# Swapping side chains on a nanobody against benzoquinone methyltransferase

The target is benzoquinone methyltransferase from Actinomycetes, possibly just one domain of it. The modelled binding site consists mostly of strands and loops, with a small contribution from a helix.

Target sequence: MADASSFTGYDGRFDTIVDSTLFHSMPVESREGYLQSIVRAAAPGASYFVLVFDRAAIPEGPINAVTEDELRAAVSKYWIIDEIKPARLYARFPAGFAGMPALLDIREEPNGLQSIGGWLLSAHLG

Starting nanobody (VHH): QVQLQESGGGLVQPGGSLRLSCAASGTDDNLILLGWYRQAPGKERELVASINNYGIEIYAESVEGRFTISRDNVKNTLYLQMNSLKPEDTAMYYCRDIFRDSWGQGTQVTVSS

Modelled complex:
């Protein structure tokens, strides 16, 4: 089993690929290898969806959140983007998280969860 | 290569609780992003919750407020506490090392009166 930056997929095994929270969790330098790998694993006409923190909502700290432009620039190299729209991620941040003072666009939710601004990208393979 | 083994599934009545466990082995490296997925009959596999190496938890809207993901980095174990269970939560639940794209074998959760 290969890591997310390394798939073997010569037969196009996946019709739909969903990246929920992986894009902001990997090192930025790993994004290119990851995107190349999922394209190789994708079936003709495959769909690709990304749910990722917005840099405007998390401007500092260890999380590699993205602007719309960064997300578009990275993904459009390999996919035909259908839409990028604002979205909400339901998150809980650990007690004492050093980035908390810099969090913007945050709303309180039940059970101590919070929702925070992000991007939902939809794309397909031409 | 990381190996993942789920446990804790079973039959429970609506409103009940279950706690799933997923033991990870086969690597010395820190696990960057772990998650629980579920697949109900006739449905696509969906993310339920994930937790990264900074402790940030992300939840599907359908389970927010009811489910809690956690991890124990000393034991390399991922947990899912499921409260206020509904028949709609009936599914095979899978543990995944999301960054490495490694999956466990799954554990069945059935919510039925």
């Amino acid at each position: 089993m290969a890591d997310a930056s390394s798939f073997t997929g010569y037969d196009g095994r996946f019709d739909t690929i969903v990246d929920s929270t992986l894009f902001h969790s990997m090192p930025v330098e790993s994004r290119e290898g990851y995107l190349q790998s999922i394209v190789r694993a994708a079936a003709p006409g495959a769909s690709y969806f990304v749910l990722v923190f917005d840099r405007a909502a998390i401007p500092e700290g260890p999380i590699n959140a993205v602007t719309e432009d960064e997300l578009r620039a990275a993904v459009s190299k390999y996919w035909i983007i259908d839409e990028i729209k604002p979205a909400r991620l339901y998150a809980r941040f650990p007690a004492g998280f050093a980035g908390m003072p810099a969090l913007l666009d945050i709303r309180e939710e039940p059970n101590g969860l919070q929702s925070i601004g992000g991007w939902l990208l939809s794309a397909h393979l031409g | 290569q990381v190996q993942l083994q789920e446990s804790g599934g079973g039959l429970v009545q609506p409103g009940g609780s279950l706690r799933l466990s997923c033991a990870a082995s086969g690597t010395d490296d820190n696990l960057i992003l772990l998650g629980w997925y579920r697949q109900a009959p006739g449905k696509e596999r969906e993310l339920v919750a994930s937790i990264n190496n900074y402790g940030i938890e992300i939840y599907a809207e359908s389970v927010e407020g009811r489910f809690t993901i956690s991890r124990d980095n000393v034991k390399n174990t991922l947990y899912l506490q499921m409260n206020s269970l509904k028949p709609e939560d009936t599914a095979m639940y899978y543990c995944r090392d999301i960054f490495r794209d490694s999956w466990g074998q799954g554990t069945q959760v059935t919510v039925s009166s």

Numbering runs sequentially along each chain, not by an antibody scheme, and residues are the nanobody's unless marked as the target's. Every structure and binding change here is a computational prediction, not an observation. Each design builds on the current lead, the best so far, which is initially the starting nanobody.

## L33M and I56L

Q: L33 in CDR1 touches target L22, while I56 in CDR2 nestles among target F53, I63, F93 and F97. Which binds more strongly, the current lead or the design with L33M and I56L?

A: The current lead, by prediction. The variant has no reliable pose, and neither swap can be blamed alone.

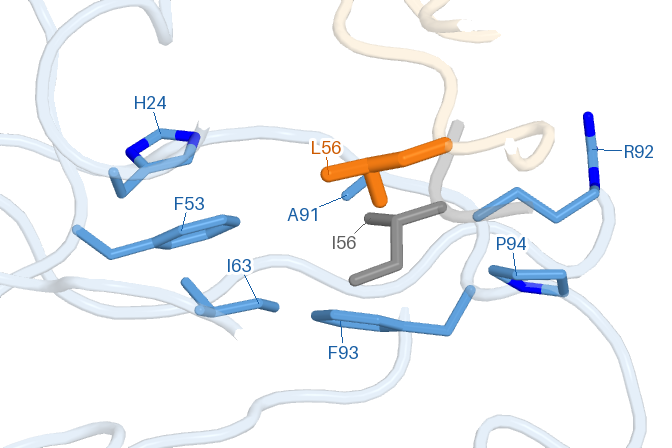
I56L near target F53, I63 and F93, with the old side chain gray, the new one orange and target residues blue. Here and below, any dashes link polar atoms that lie close in one sampled model; the discussion ignores those that don't recur across predictions.

## I58R

Q: I58 in CDR2 rests against target T21, F53, L89 and A91. Does I58R favor or disfavor complex formation?

A: It is predicted to disfavor it strongly. No convincing pose emerges, probably because a long, charged arginine suits this largely nonpolar patch poorly.

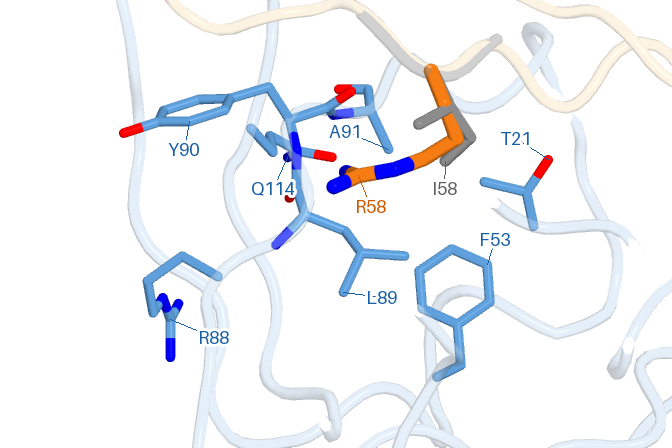
I58R overlaid on the earlier pose, near target T21, F53, L89 and A91.

## S102F

Q: S102 in CDR3 makes no lasting target contact. After S102F, does the nanobody bind more or less avidly?

A: Far less avidly, the model suggests. It cannot place the variant reliably, and the contacts do not explain why.

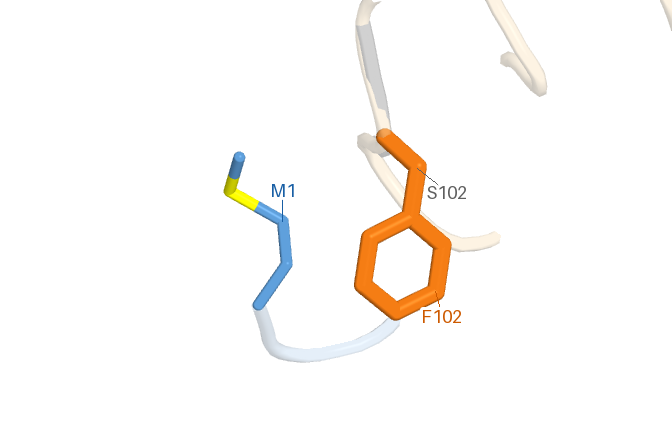
S102F overlaid on the earlier pose, with target M1.

## I56F

Q: I56 sits against target F53, I63, F93 and F97. How would I56F change the interaction?

A: It is expected to weaken it greatly, leaving no dependable pose. Although the neighborhood is aromatic, there may be too little room for another ring.

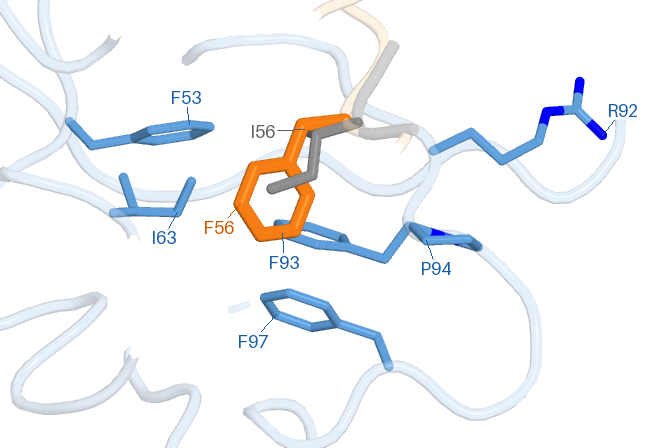
I56F overlaid on the earlier pose, among target F53, I63, F93 and F97.

## I98E

Q: I98 in CDR3 leans on target L22. Does I98E improve binding over the current lead?

A: Yes, predicted binding improves, and this design becomes the current lead. E98 still touches target L22. The pose shifts, and Y37 gains a hydrogen bond to target S20, as does R96 to the backbone of target V18. These polar links may outweigh the lost packing of I56 against target F97 and Y59 against target L113.

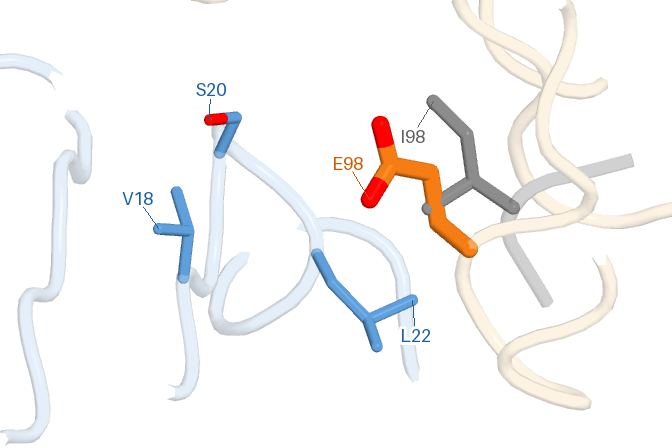
I98E beside target V18, S20 and L22.

## L33M and G55Q

Q: L33 touches target L22, and G55 in CDR2 only grazes target R92 and P94. How does a design with L33M and G55Q rank against the current lead?

A: The current lead is predicted to bind more strongly. M33 reaches target T21 and L22, and Q55 meets target P94, but the pose moves and Y37 loses its hydrogen bond to target S20. That loss may matter, though either swap could be responsible.

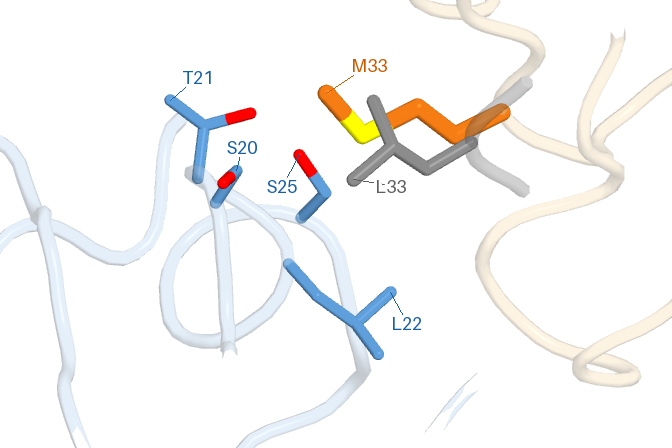
L33M near target S20, T21, L22 and S25.

## Y59M

Q: Y59 in CDR2 forms a backbone-to-backbone hydrogen bond with target Y90. Is complex formation favored or disfavored by Y59M?

A: Heavily disfavored in the model, with no trustworthy pose. Methionine could make the same backbone bond, so that contact does not explain the result.

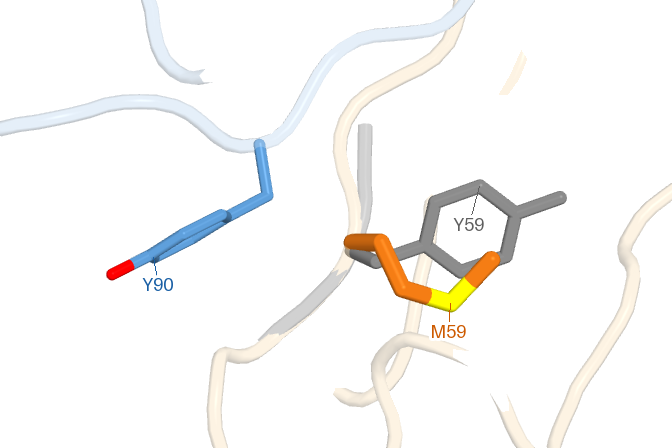
Y59M superimposed on the earlier pose, beside target Y90.

## E57Q

Q: E57 in CDR2 lies against target R92, and their backbones share a hydrogen bond. Is binding more or less avid after E57Q?

A: Much less avid, by prediction, and no clear pose remains. Glutamine keeps roughly the same shape but drops the charge, so attraction to target R92 may matter. The starting design has a salt bridge there, although the current lead shows none.

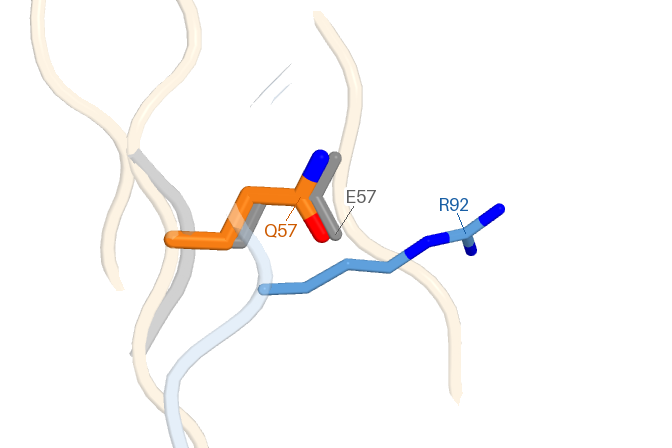
E57Q superimposed on the earlier pose, beside target R92.

## Y54F

Q: Y54 in CDR2 contacts target P62 and F97. What would Y54F do to the interaction?

A: Probably little: computed binding is about the same, and the current lead stays. F54 keeps both partners, suggesting that the hydroxyl is dispensable. Elsewhere, Y37 loses its hydrogen bond to target S20.

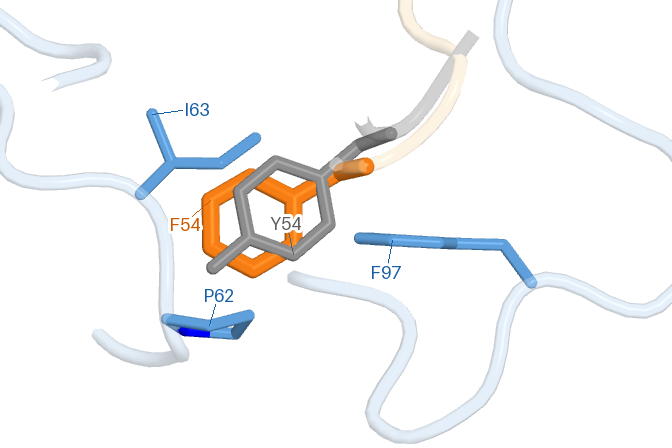
Y54F near target P62, I63 and F97.

## E98R

Q: E98 rests on target L22. Does the E98R design bind better than the current lead?

A: No, predicted binding falls sharply, with no credible pose. Both isoleucine and glutamate are accommodated here, so arginine's length or its positive charge near the nanobody's own R96 may be the problem.

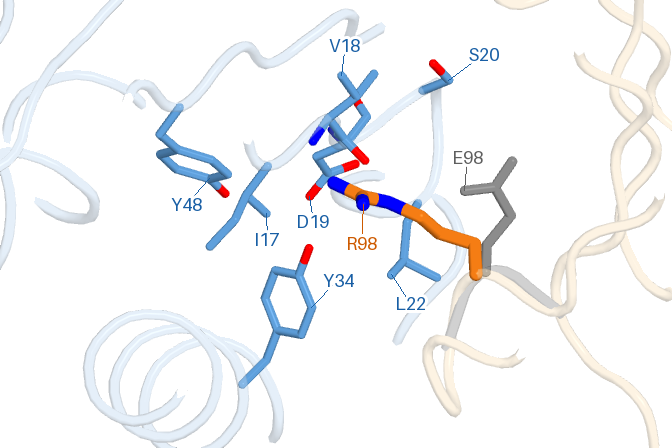
E98R overlaid on the earlier pose, near target V18, D19, S20 and L22.

## Y54N

Q: The ring of Y54 lies against target P62 and F97. Which binds more strongly, Y54N or the current lead?

A: Neither; they look equivalent in the model, so Y54 stays. N54 touches only target P62, while I56 regains target F97, perhaps compensating for the missing ring.

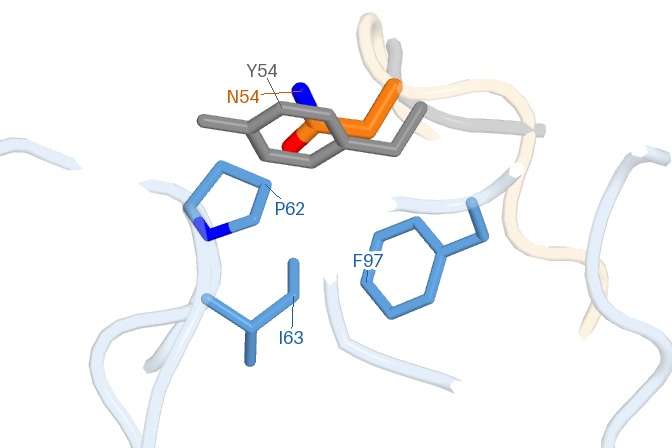
Y54N beside target P62, I63 and F97.

## I58V

Q: I58 contacts target T21, F53, L89 and A91. Does I58V favor or disfavor the complex?

A: It favors it, the model predicts, and V58 joins E98 in the current lead. Valine keeps target T21 and L89 as partners, while E61 loses its hydrogen bond to target Y90. The contacts alone do not explain the gain, but a smaller nonpolar side chain may sit more comfortably.

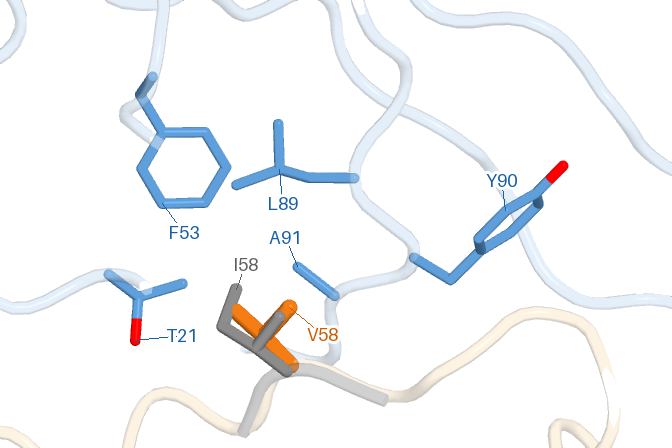
I58V among target T21, F53, L89 and A91.

## S50Y

Q: S50 in CDR2 hydrogen-bonds to target T21. After S50Y, does the nanobody hold on more or less avidly?

A: Far less avidly, according to the prediction, and no reliable pose is found. Tyrosine also has a hydroxyl, but carries it on a ring that probably cannot fit where serine does.

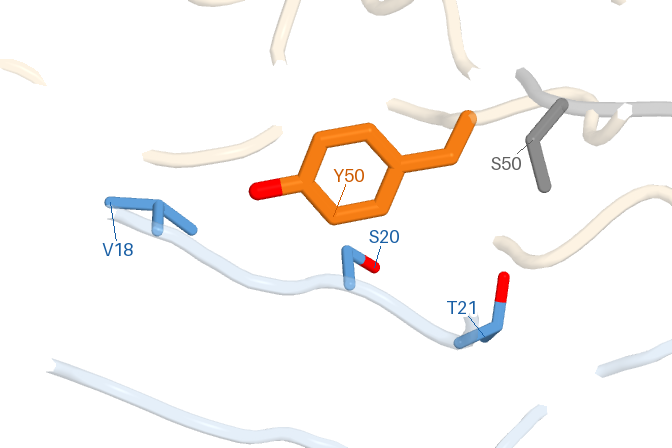
S50Y near target V18, S20 and T21.

## R96G

Q: R96 in CDR3 hydrogen-bonds to the backbone of target V18. How would R96G alter the interaction?

A: It is predicted to weaken it. G96 makes no stable contact, and the shifted pose brings E98 near target D19, also negatively charged. The lost bond and this repulsion likely outweigh E61's restored hydrogen bond to target Y90.

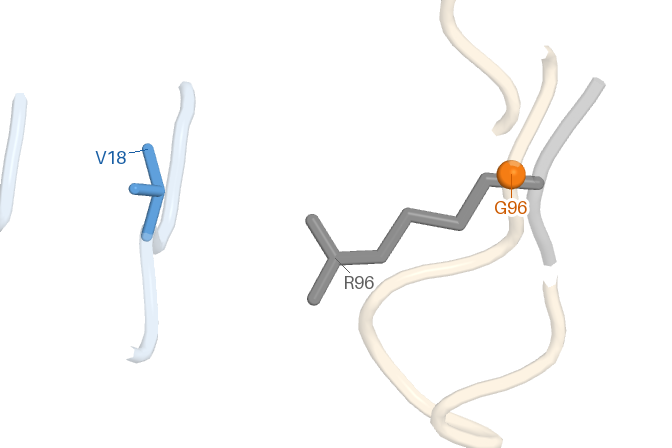
R96G beside target V18.

## N52D and F99E

Q: N52 in CDR2 hydrogen-bonds to target S25, and F99 in CDR3 presses against target L22, M26 and Y34. Do N52D and F99E together improve on the current lead?

A: No, computed binding declines. In a shifted pose, D52 merely brushes target S25 and I63, and E99 scarcely reaches target L22. Y59 trades target R92 for target L113, and E61 regains its bond to target Y90. The weakened contacts at either swapped position could account for the decline.

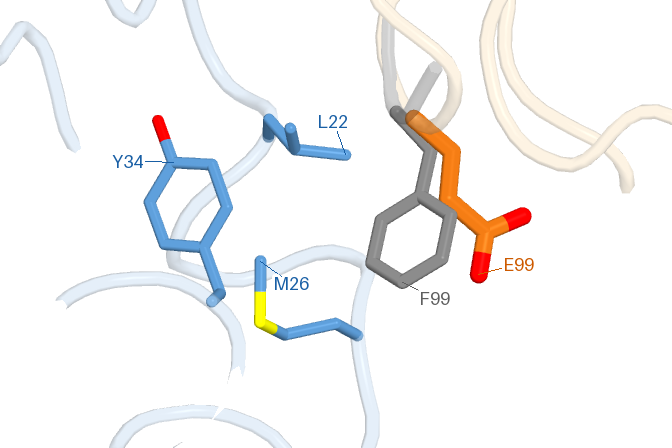
F99E near target L22, M26 and Y34.

## L33V and N53Q

Q: L33 touches target T21 and L22, while N53 in CDR2 only skims target S25. Which is stronger, the current lead or the design with L33V and N53Q?

A: The variant is predicted to be stronger and becomes the current lead. V33 keeps contact with target L22, and the longer Q53 hydrogen-bonds to the backbone of target S25. I32 now meets target L22, V58 meets target A91, and E98 bonds to the backbone of target S20. Less bulk at 33 and more reach at 53 may seat the loops better, but the two effects cannot be separated.

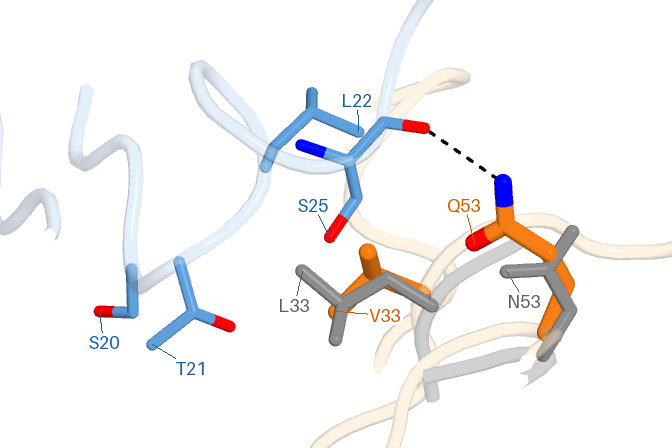
L33V and N53Q with target S20, T21, L22 and S25.

## F99E

Q: F99 now lies against target L22 and Y34. Is complex formation favored or disfavored by F99E alone?

A: Neither, by prediction, so the current lead stays. E99 still touches target L22, though V58 loses target A91 and Y59 loses target R92. This tolerance hints that N52D drove the earlier pair's decline, although the background has since changed.

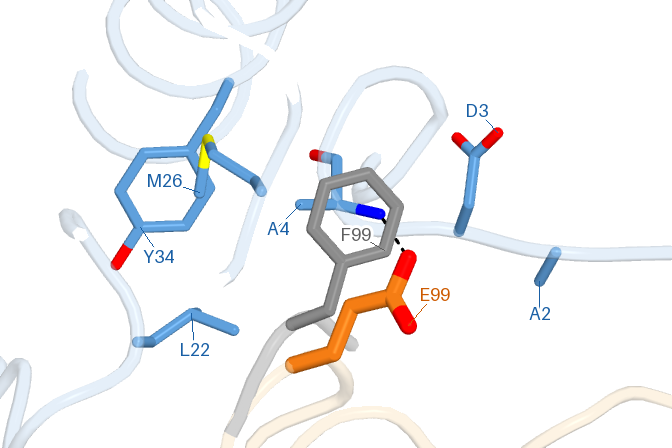
F99E with target A4, L22, M26 and Y34.

## L31P and F99E

Q: L31 in CDR1 has no persistent target contact, and F99 touches target L22 and Y34. With L31P and F99E, is binding more or less avid?

A: Apparently neither: modelled binding is about level, and neither swap is kept. P31 also lacks a stable contact, and E99 retains target L22. The pose shifts, with Y59 trading target R92 for target L113 and E64 nearing the like-charged target E109. V58 loses target A91, and E61 its bond to target N111. Position 31 may tolerate proline because it contributes little to the interface.

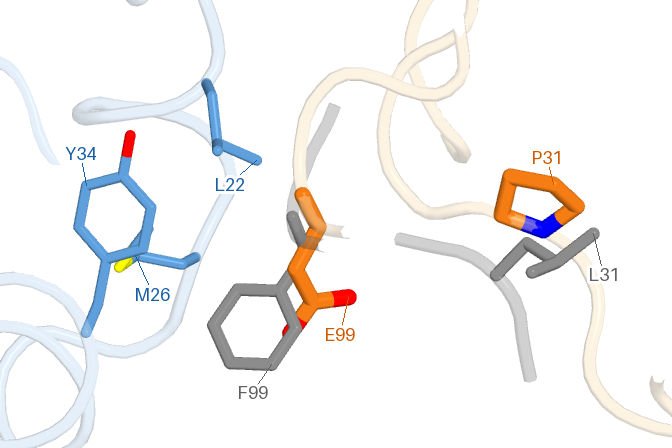
F99E and L31P, with target L22, M26 and Y34.

## The resulting nanobody

The overall best design carries L33V, N53Q, I58V and I98E. It is predicted to bind far better than the start, with a confidently modelled interface.

Final sequence: QVQLQESGGGLVQPGGSLRLSCAASGTDDNLIVLGWYRQAPGKERELVASINQYGIEVYAESVEGRFTISRDNVKNTLYLQMNSLKPEDTAMYYCRDEFRDSWGQGTQVTVSS

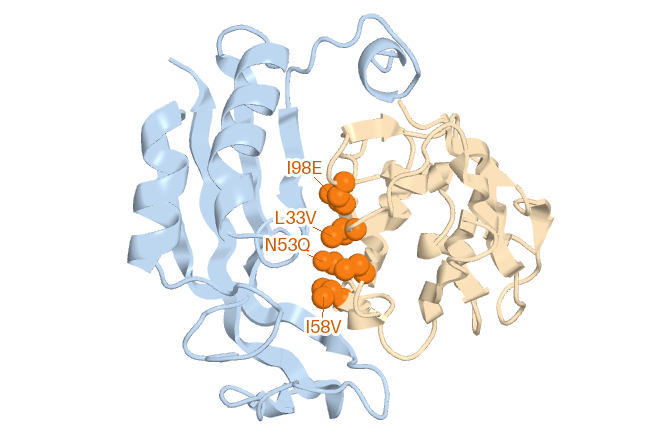
The whole final complex, with the target pale blue, the nanobody pale orange and side chains that differ from the start as orange spheres.

## What this target wants from a binder

The predictions favor a CDR2 that pairs its backbone with target Y90 and R92, using tyrosine at 59 and glutamate at 57. Alongside, they favor modest, branched nonpolar side chains: isoleucine at 56 against the target's aromatic cluster, and valine at 58.

Around target L22, the preferred design packs I32, V33, E98 and F99. Hydrogen bonds flank this patch: R96 to target V18, Y37 and E98 to target S20, S50 to target T21, and N52 and Q53 to target S25. V33 and Q53 are supported only as a pair. Positions 31, 54 and 99 look more forgiving.

The predictions argue against large rings at 50, 56 and 102, arginine at 58 or 98, methionine at 59, neutralizing E57 and removing the side chain of R96. L33M and N52D are suspect, though neither is tested alone. Overall, the model favors compact nonpolar packing, bordered by polar side chains that can reach the target's backbone and hydroxyls.